Biochemist: The target is a DUF1874 domain-containing protein from Caldivirga: MPEGTVYLLSDLGSCMLPCGGIIRLNPISVDEAKSMVQSKNIVSYVERQDAAKVLSAILGVEVQVNSNSTLNVDEISMGILIHINAQLNSNQLSNPEELQKLINKGVIKLHRLLIDPYPC

The starting binder is a nanobody, numbered sequentially along its chain: QVQLVESGGGLVQTGGSLRLSCAASGRTDDINFMGWFRQAPGKEREFVSSIVLDLDLTFYANSVKGRFTISRDNAKNTVYLQMNSLKAEDTAVYYCAALEGRYVVTRPDLADFYWGQGTQVTVSS

Computed backbone of the complex, before any changes:
Amino acid sequence: MPEGTVYLLSDLGSCMLPCGGIIRLNPISVDEAKSMVQSKNIVSYVERQDAAKVLSAILGVEVQVNSNSTLNVDEISMGILIHINAQLNSNQLSNPEELQKLINKGVIKLHRLLIDPYPC
Amino acid sequence: QVQLVESGGGLVQTGGSLRLSCAASGRTDDINFMGWFRQAPGKEREFVSSIVLDLDLTFYANSVKGRFTISRDNAKNTVYLQMNSLKAEDTAVYYCAALEGRYVVTRPDLADFYWGQGTQVTVSS
């Protein structure tokens, strides 16, 4: 059985804190992202197809696009945020070696999110 | 020490637009959160919008999504709040806020923010 949930996001606009709170962002490596999702329930709020493809290749799981949902967070939660600041072609989107190069250059950035909602 | 100075407030009709600016000065090297809170008379200060500067990562209160846009200049020390489709309930003093580090903090009591002095926005019909 999975021991908790890791949320995947391509933008913080998908995340809603009903009574406010804190989101802390820490940069992470590919290996750290893989470790975070081990034995976890993975739930995607990734809104962009390119981000979903990159995360799927990095994490070795299928990451679905979820463009019409809001993540409502009412308990302390973990997420991975992907930020891509360039247009990627289809060969780059599915090739882990090319993706690692783009991560090393800072074109693709991964952050751990610690989402700490204020209680309602 | 970090000083924040807001400008651009004023009187505007319902449906109108205003653009607020916040300039940060002093020891700003570690500032990576900048954002806006607002306070209407008799109400608590509430979150409006924020940006994580080195990621250009924005976050908005639901009440302003689609109407307000936070942005920054090429230098990291000034942020803007473009306010469109203004409503009477947007009337408030708008405060610029800053924090060190990569955070989004949406309640004024959850962190030791640097604060500006505020700029009045009044929306009338």
């Amino acid at each position: 059985m999975p021991e908790g949930t890791v949320y995947l996001l391509s933008d913080l606009g998908s995340c809603m804190l009903p009574c406010g709170g804190i989101i802390r962002l820490n940069p992470i490596s590919v290996d750290e992202a893989k470790s975070m999702v081990q034995s976890k329930n993975i739930v995607s709020y990734v809104e962009r197809q390119d981000a979903a493809k990159v995360l799927s290749a990095i994490l070795g799981v299928e990451v679905q696009v979820n463009s019409n949902s809001t993540l409502n967070v009412d308990e302390i939660s973990m997420g991975i945020l992907i930020h891509i600041n360039a247009q990627l072609n289809s060969n780059q989107l599915s090739n882990p070696e090319e993706l690692q190069k783009l991560i090393n250059k800072g074109v693709i950035k991964l952050h751990r999110l610690l989402i700490d909602p204020y209680p309602c | 020490q970090v000083q924040l100075v807001e400008s651009g407030g004023g009187l505007v009709q319902t449906g109108g637009s205003l653009r607020l600016s916040c300039a940060a000065s002093g020891r700003t090297d570690d500032i990576n959160f900048m954002g806006w809170f607002r306070q209407a008379p008799g109400k608590e200060r509430e979150f409006v919008s924020s940006i994580v500067l080195d990621l250009d990562l924005t976050f908005y209160a639901n009440s302003v999504k689609g109407r307000f846009t936070i942005s920054r200049d090429n230098a990291k020390n000034t942020v803007y709040l473009q306010m469109n489709s203004l409503k009477a309930e947007d009337t408030a003093v708008y405060y610029c806020a800053a924090l060190e580090g990569r955070y989004v903090v949406t309640r004024p009591d959850l962190a030791d923010f640097y604060w500006g002095q505020g700029t009045q926005v009044t929306v009338s019909s």

How does it sit?

Structural biologist: All the structures and binding changes here are computed predictions, not observations. The binder's CDR3 runs along a target strand, with backbone hydrogen bonds from R102 to the target's L25, V104 to I23 and T106 to G21. Binder Y103 lies against target R24, V105 against I22, R107 against G20 and Y118, and L110 against G21, I22 and Y118.

In CDR2, L55 meets the target's H111, L57 its L12 and L81, and F59 its L12. Framework K65 hydrogen-bonds to the backbone of target G13. Each swap is made in the binder and compared with the template, the best design so far.

Biochemist: What does L110Y do in CDR3?

Structural biologist: It is strongly disfavored by the calculation. Leucine spans the target's G21, I22 and Y118, whereas tyrosine reaches only I22, and binder R107 loses target G20. The larger ring probably cannot settle into the same space.

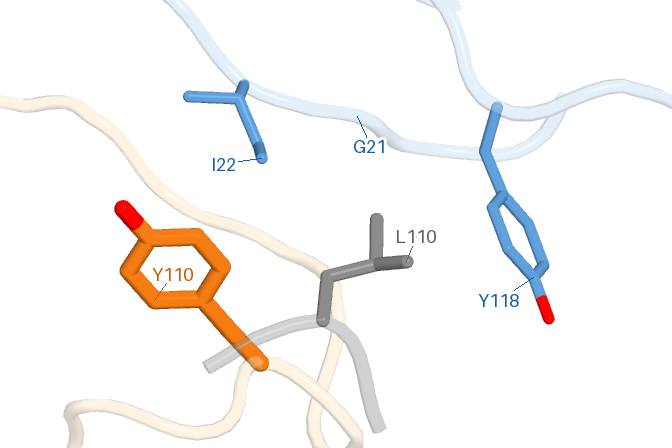
L110Y beside target G21, I22 and Y118, with the old side chain gray, the new one orange and target residues blue. In every panel, a dashed line is a polar contact in that particular model; the text counts only contacts that most of the models share.

Biochemist: And L110P?

Structural biologist: That comes out far behind in the prediction, and the binder cannot be placed reliably. Proline may both restrict the loop and fall short of the surface leucine covers.

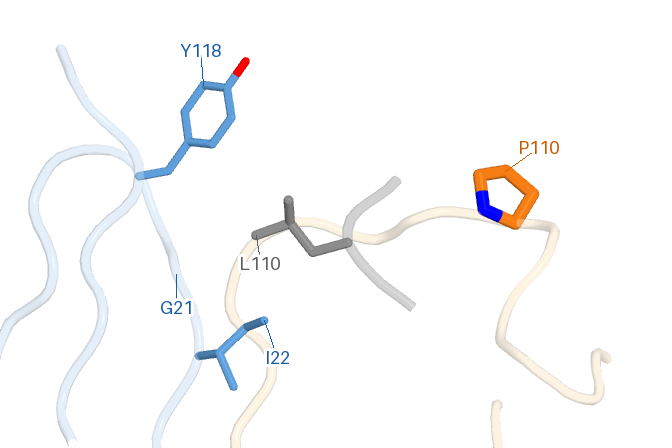
L110P laid onto the template's pose, with target G21, I22 and Y118.

Biochemist: What about D109E, next door?

Structural biologist: It is computed to be favorable and becomes the template. Aspartate has no consistent target contact, while glutamate, one methylene longer, just grazes the target's Y118. Binder V104 also gains contact with target I23, and R107 a hydrogen bond to the backbone of target C19. The benefit may be indirect, through a better-seated loop.

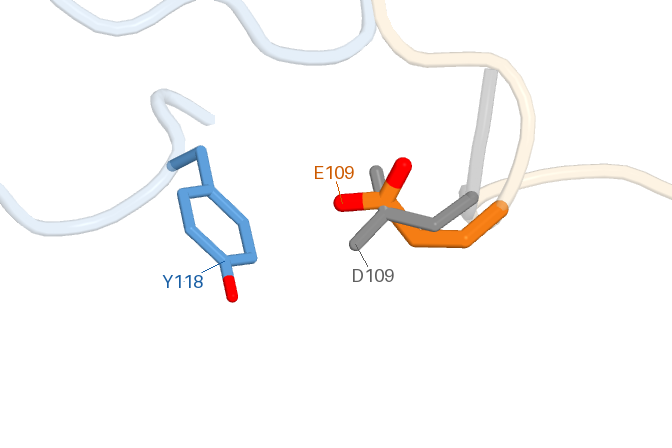
D109E with target Y118.

Biochemist: How does L55F fare in CDR2?

Structural biologist: The calculation disfavors it heavily. In this template, leucine rests against the target's K109 and H111; with phenylalanine, no dependable binding arrangement emerges. A rigid ring may fit there less easily than a branched chain.

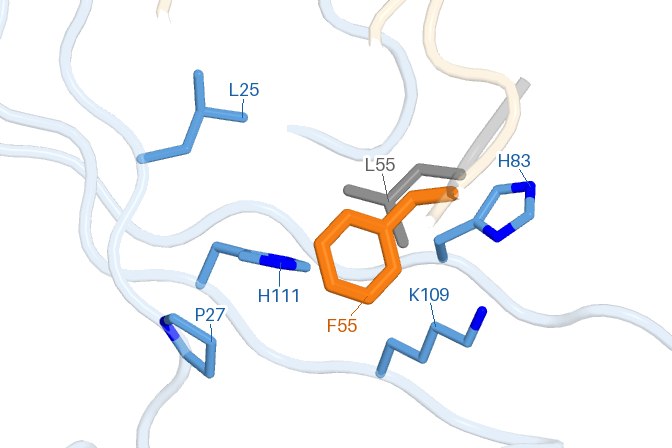
L55F with target L25, P27, H83, K109 and H111.

Biochemist: Back in CDR3, what about R102F?

Structural biologist: It comes out about level in the prediction, so the template stays. Phenylalanine keeps arginine's backbone hydrogen bond and contact with the target's L25. Binder L55 gains target H83, while V104 loses target I23. Arginine's charge seems dispensable here.

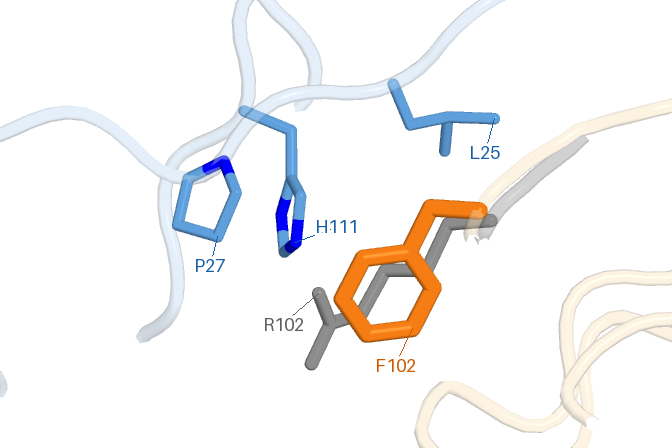
R102F with target L25, P27 and H111.

Biochemist: And R107L?

Structural biologist: That is computed to be very unfavorable. Leucine still lies against the target's G20 and Y118, but the hydrogen bond to the C19 backbone is gone. This position seems to need arginine's long, polar side chain as well as surface contact.

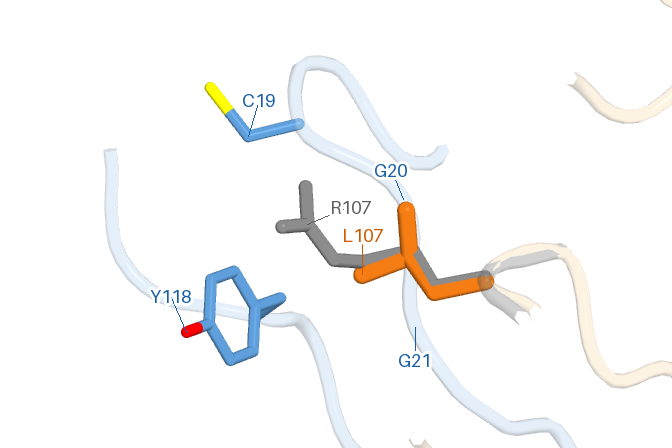
R107L with target C19, G20, G21 and Y118.

Biochemist: What happens with L110S?

Structural biologist: The variant falls far behind in the prediction. Serine hydrogen-bonds to the target's Y118 but gives up leucine's nonpolar contacts with G21, I22 and Y118, and binder R107 loses its bond to target C19. The new bond apparently cannot repay those losses.

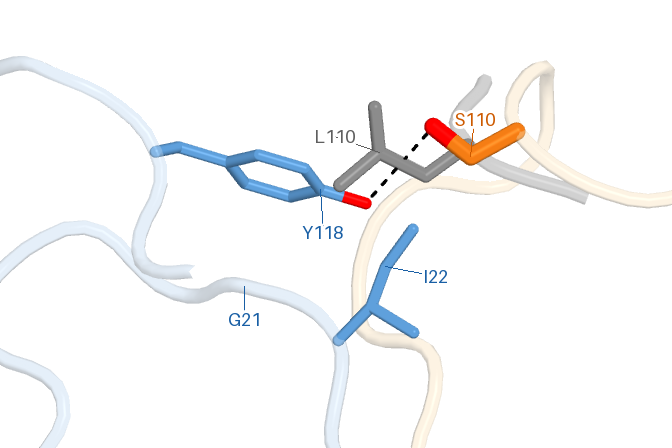
L110S with target G21, I22 and Y118.

Biochemist: And the isomer, L110I?

Structural biologist: It is sharply disfavored by the calculation. Isoleucine touches the same target residues, G21, I22 and Y118, so the contacts don't explain it. Branching closer to the backbone might strain the loop.

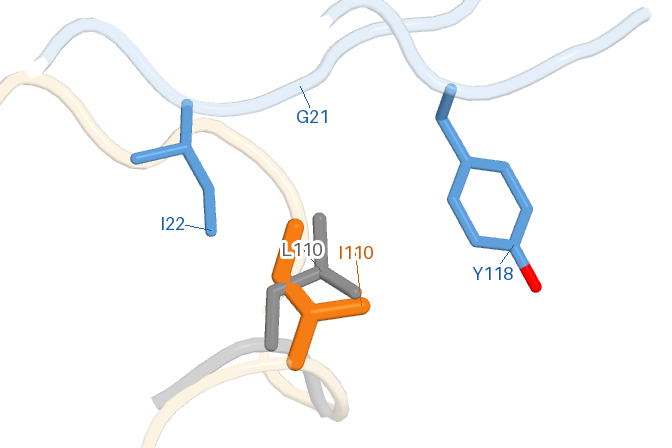
L110I with target G21, I22 and Y118.

Biochemist: What does Y103P do?

Structural biologist: It is computed to be highly unfavorable, and the binder's position becomes uncertain. In the template, tyrosine both lies against the target's R24 and hydrogen-bonds to it. Proline removes the ring and hydroxyl, and may distort the stretch that pairs with the target strand.

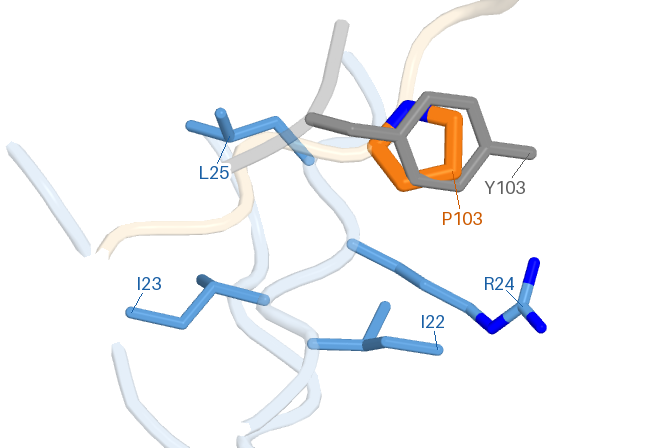
Y103P with target I22, I23, R24 and L25.

Biochemist: What about L110Y, now with E109 present?

Structural biologist: Again it comes out far behind in the prediction, this time without a trustworthy placement. The neighboring glutamate does not appear to make room for a ring where leucine meets the target's G21, I22 and Y118.

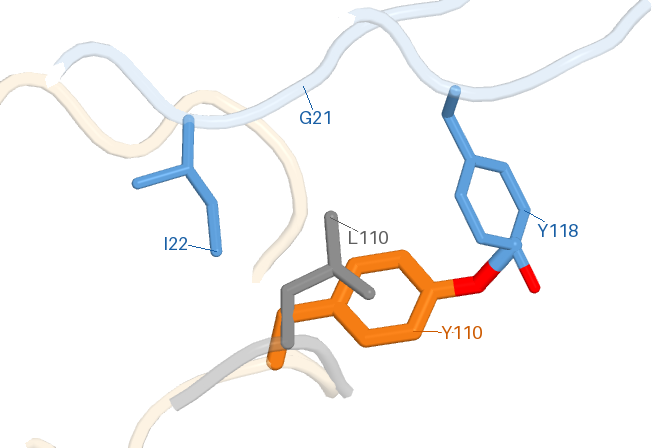
L110Y with target G21, I22 and Y118.

Biochemist: How about Y103F?

Structural biologist: The calculation disfavors it, though less severely than proline. The ring still rests on the target's R24, but without the hydroxyl the hydrogen bond disappears. That suggests both parts of tyrosine contribute.

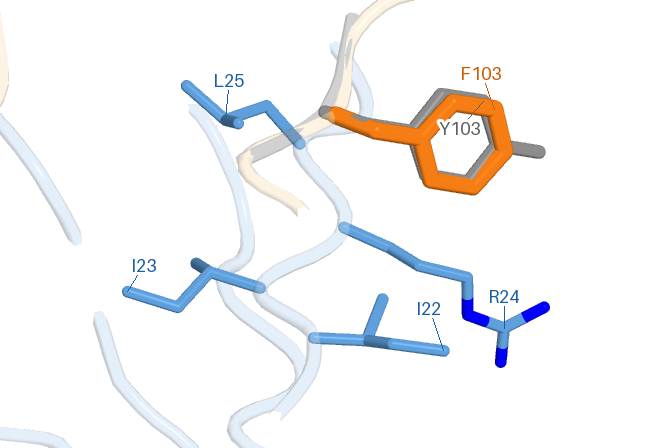
Y103F with target I22, I23, R24 and L25.

Biochemist: And F59K in CDR2?

Structural biologist: That swap is computed to be deeply unfavorable, leaving the complex poorly defined. Phenylalanine covers the target's L12, and a flexible, charged lysine is probably a poor partner for that hydrophobic side chain.

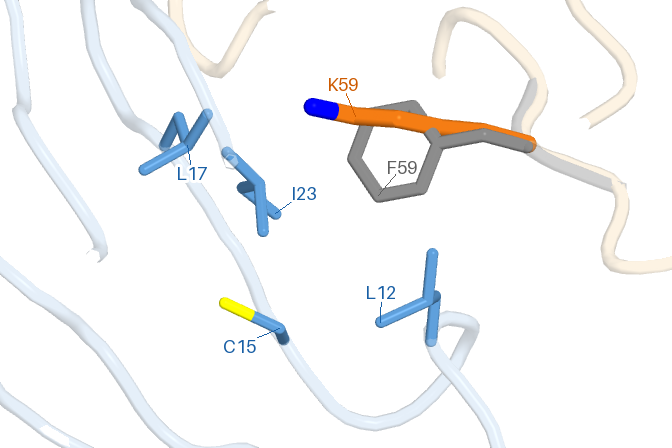
F59K laid onto the template's pose, with target L12, C15, L17 and I23.

Biochemist: What does T106Y do in CDR3?

Structural biologist: It comes out behind by a wide margin in the prediction, with no reliable docking. Threonine pairs backbone to backbone with the target's G21 and also hydrogen-bonds to that backbone through its side chain. Tyrosine's hydroxyl is likely too far out to substitute, and its ring may crowd the strand.

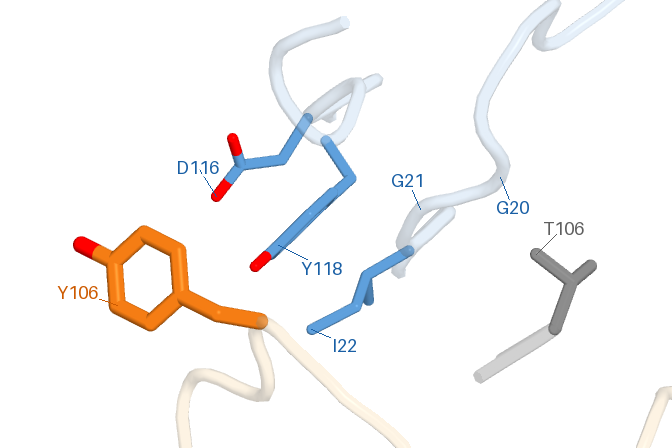
T106Y laid onto the template's pose, with target G20, G21, I22, D116 and Y118.

Biochemist: And V105A?

Structural biologist: The calculation strongly disfavors it and cannot settle on a placement. Valine sits against the target's I22 and suits an extended backbone. Alanine offers less nonpolar surface and less preference for a strand, and either could matter.

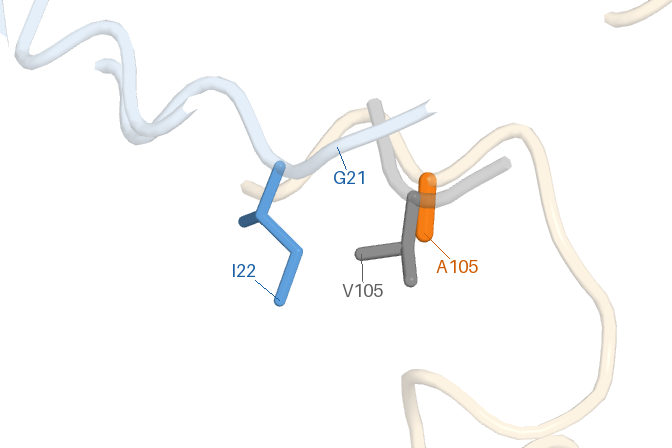
V105A with target G21 and I22.

Biochemist: What about R102L?

Structural biologist: It comes out ahead in the prediction and becomes the template, with E109 retained. Leucine keeps the backbone bond and contact with the target's L25 and adds P27. Binder L55 gains target H83, L57 gains D11 and framework N62 gains M16, while V104 loses its side-chain contact with I23. Phenylalanine also brought the H83 contact without a benefit, so leucine's fit against nonpolar L25 and P27 is a likelier explanation, perhaps helped by the other new contacts.

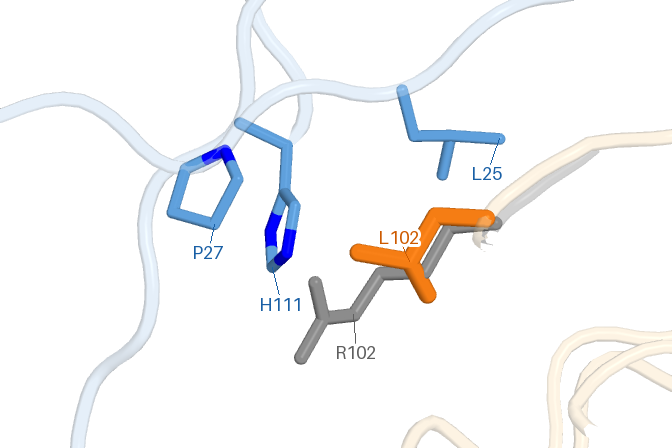
R102L with target L25, P27 and H111.

Biochemist: How does F59H fare?

Structural biologist: It is computed to be very unfavorable, and the binding geometry becomes doubtful. Histidine keeps a ring, but a smaller, more polar one. Taken with lysine, this suggests the target's L12 needs a hydrophobic partner.

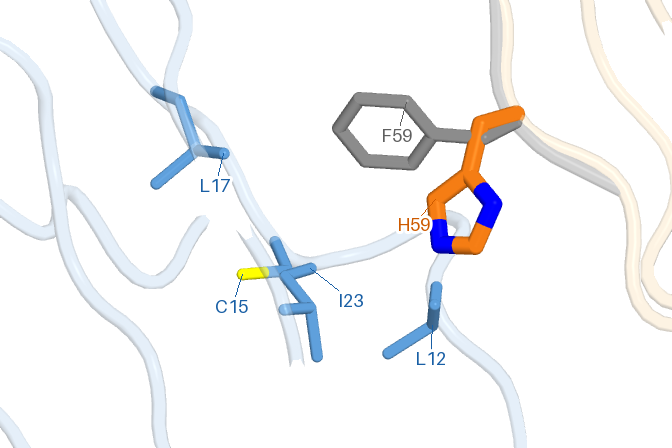
F59H laid onto the template's pose, with target L12, C15, L17 and I23.

Biochemist: And L55F on this template?

Structural biologist: It is plainly disfavored by the calculation, though less than before. L55 now touches the target's H83 and H111, and its backbone hydrogen-bonds to H83. Phenylalanine keeps H111 and reaches the target's K109 but loses H83, while binder L57 loses target D11. The ring may push CDR2 out of place.

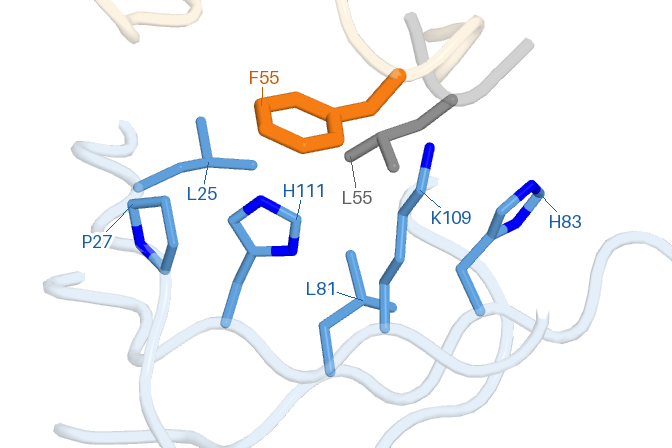
L55F with target L25, P27, L81, H83, K109 and H111.

Biochemist: What about L110I with L102 present?

Structural biologist: The prediction puts it far behind. Isoleucine now keeps only the target's I22, losing G21 and Y118. Since it also fares badly when those contacts survive, leucine's particular shape seems to matter.

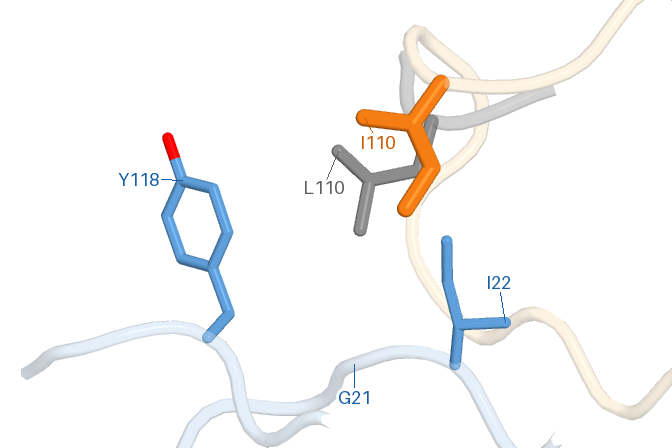
L110I with target G21, I22 and Y118.

Biochemist: Which design is best overall?

Structural biologist: The one carrying D109E+R102L. It comes out far ahead of the start in the prediction, with a confidently modelled interface: QVQLVESGGGLVQTGGSLRLSCAASGRTDDINFMGWFRQAPGKEREFVSSIVLDLDLTFYANSVKGRFTISRDNAKNTVYLQMNSLKAEDTAVYYCAALEGLYVVTRPELADFYWGQGTQVTVSS

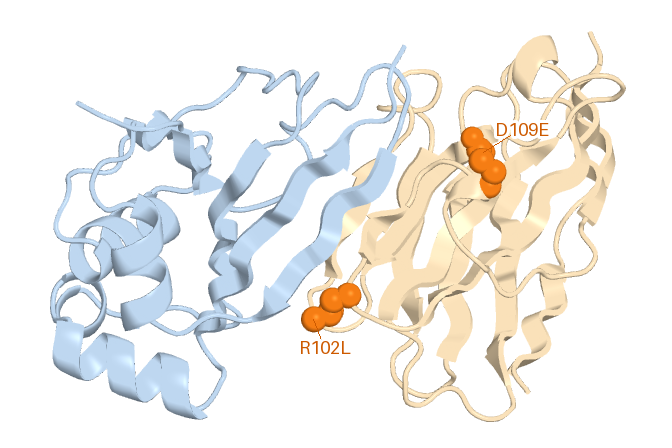
The whole final complex, with the target pale blue, the binder pale orange and the side chains that differ from the start as orange spheres.

Biochemist: So what does this target want from a binder?

Structural biologist: The predictions favor a CDR3 that pairs with the target strand at G21, I23 and L25, with closely fitted side chains along it. That means leucine at binder 102 against the target's L25 and P27, tyrosine at 103 against R24, valine at 105 against I22, and a small hydrogen-bonding threonine at 106 beside G21. They also favor arginine at 107, reaching the target's C19 backbone, glutamate over aspartate at 109, and leucine specifically at 110, over the target's G21, I22 and Y118.

In CDR2, they favor leucine at 55 by the target's H83 and H111, and hydrophobic phenylalanine at 59 on L12. Binder L57 also covers L12, though no variant tests it.

The changes they argue against are proline at 103 or 110, bulky rings at 55, 106 or 110, polar residues at 59 or 110, shrinking 105, and stripping the polar groups from 103 or 107. Even a swap as mild as leucine to isoleucine at 110 carries a large predicted cost.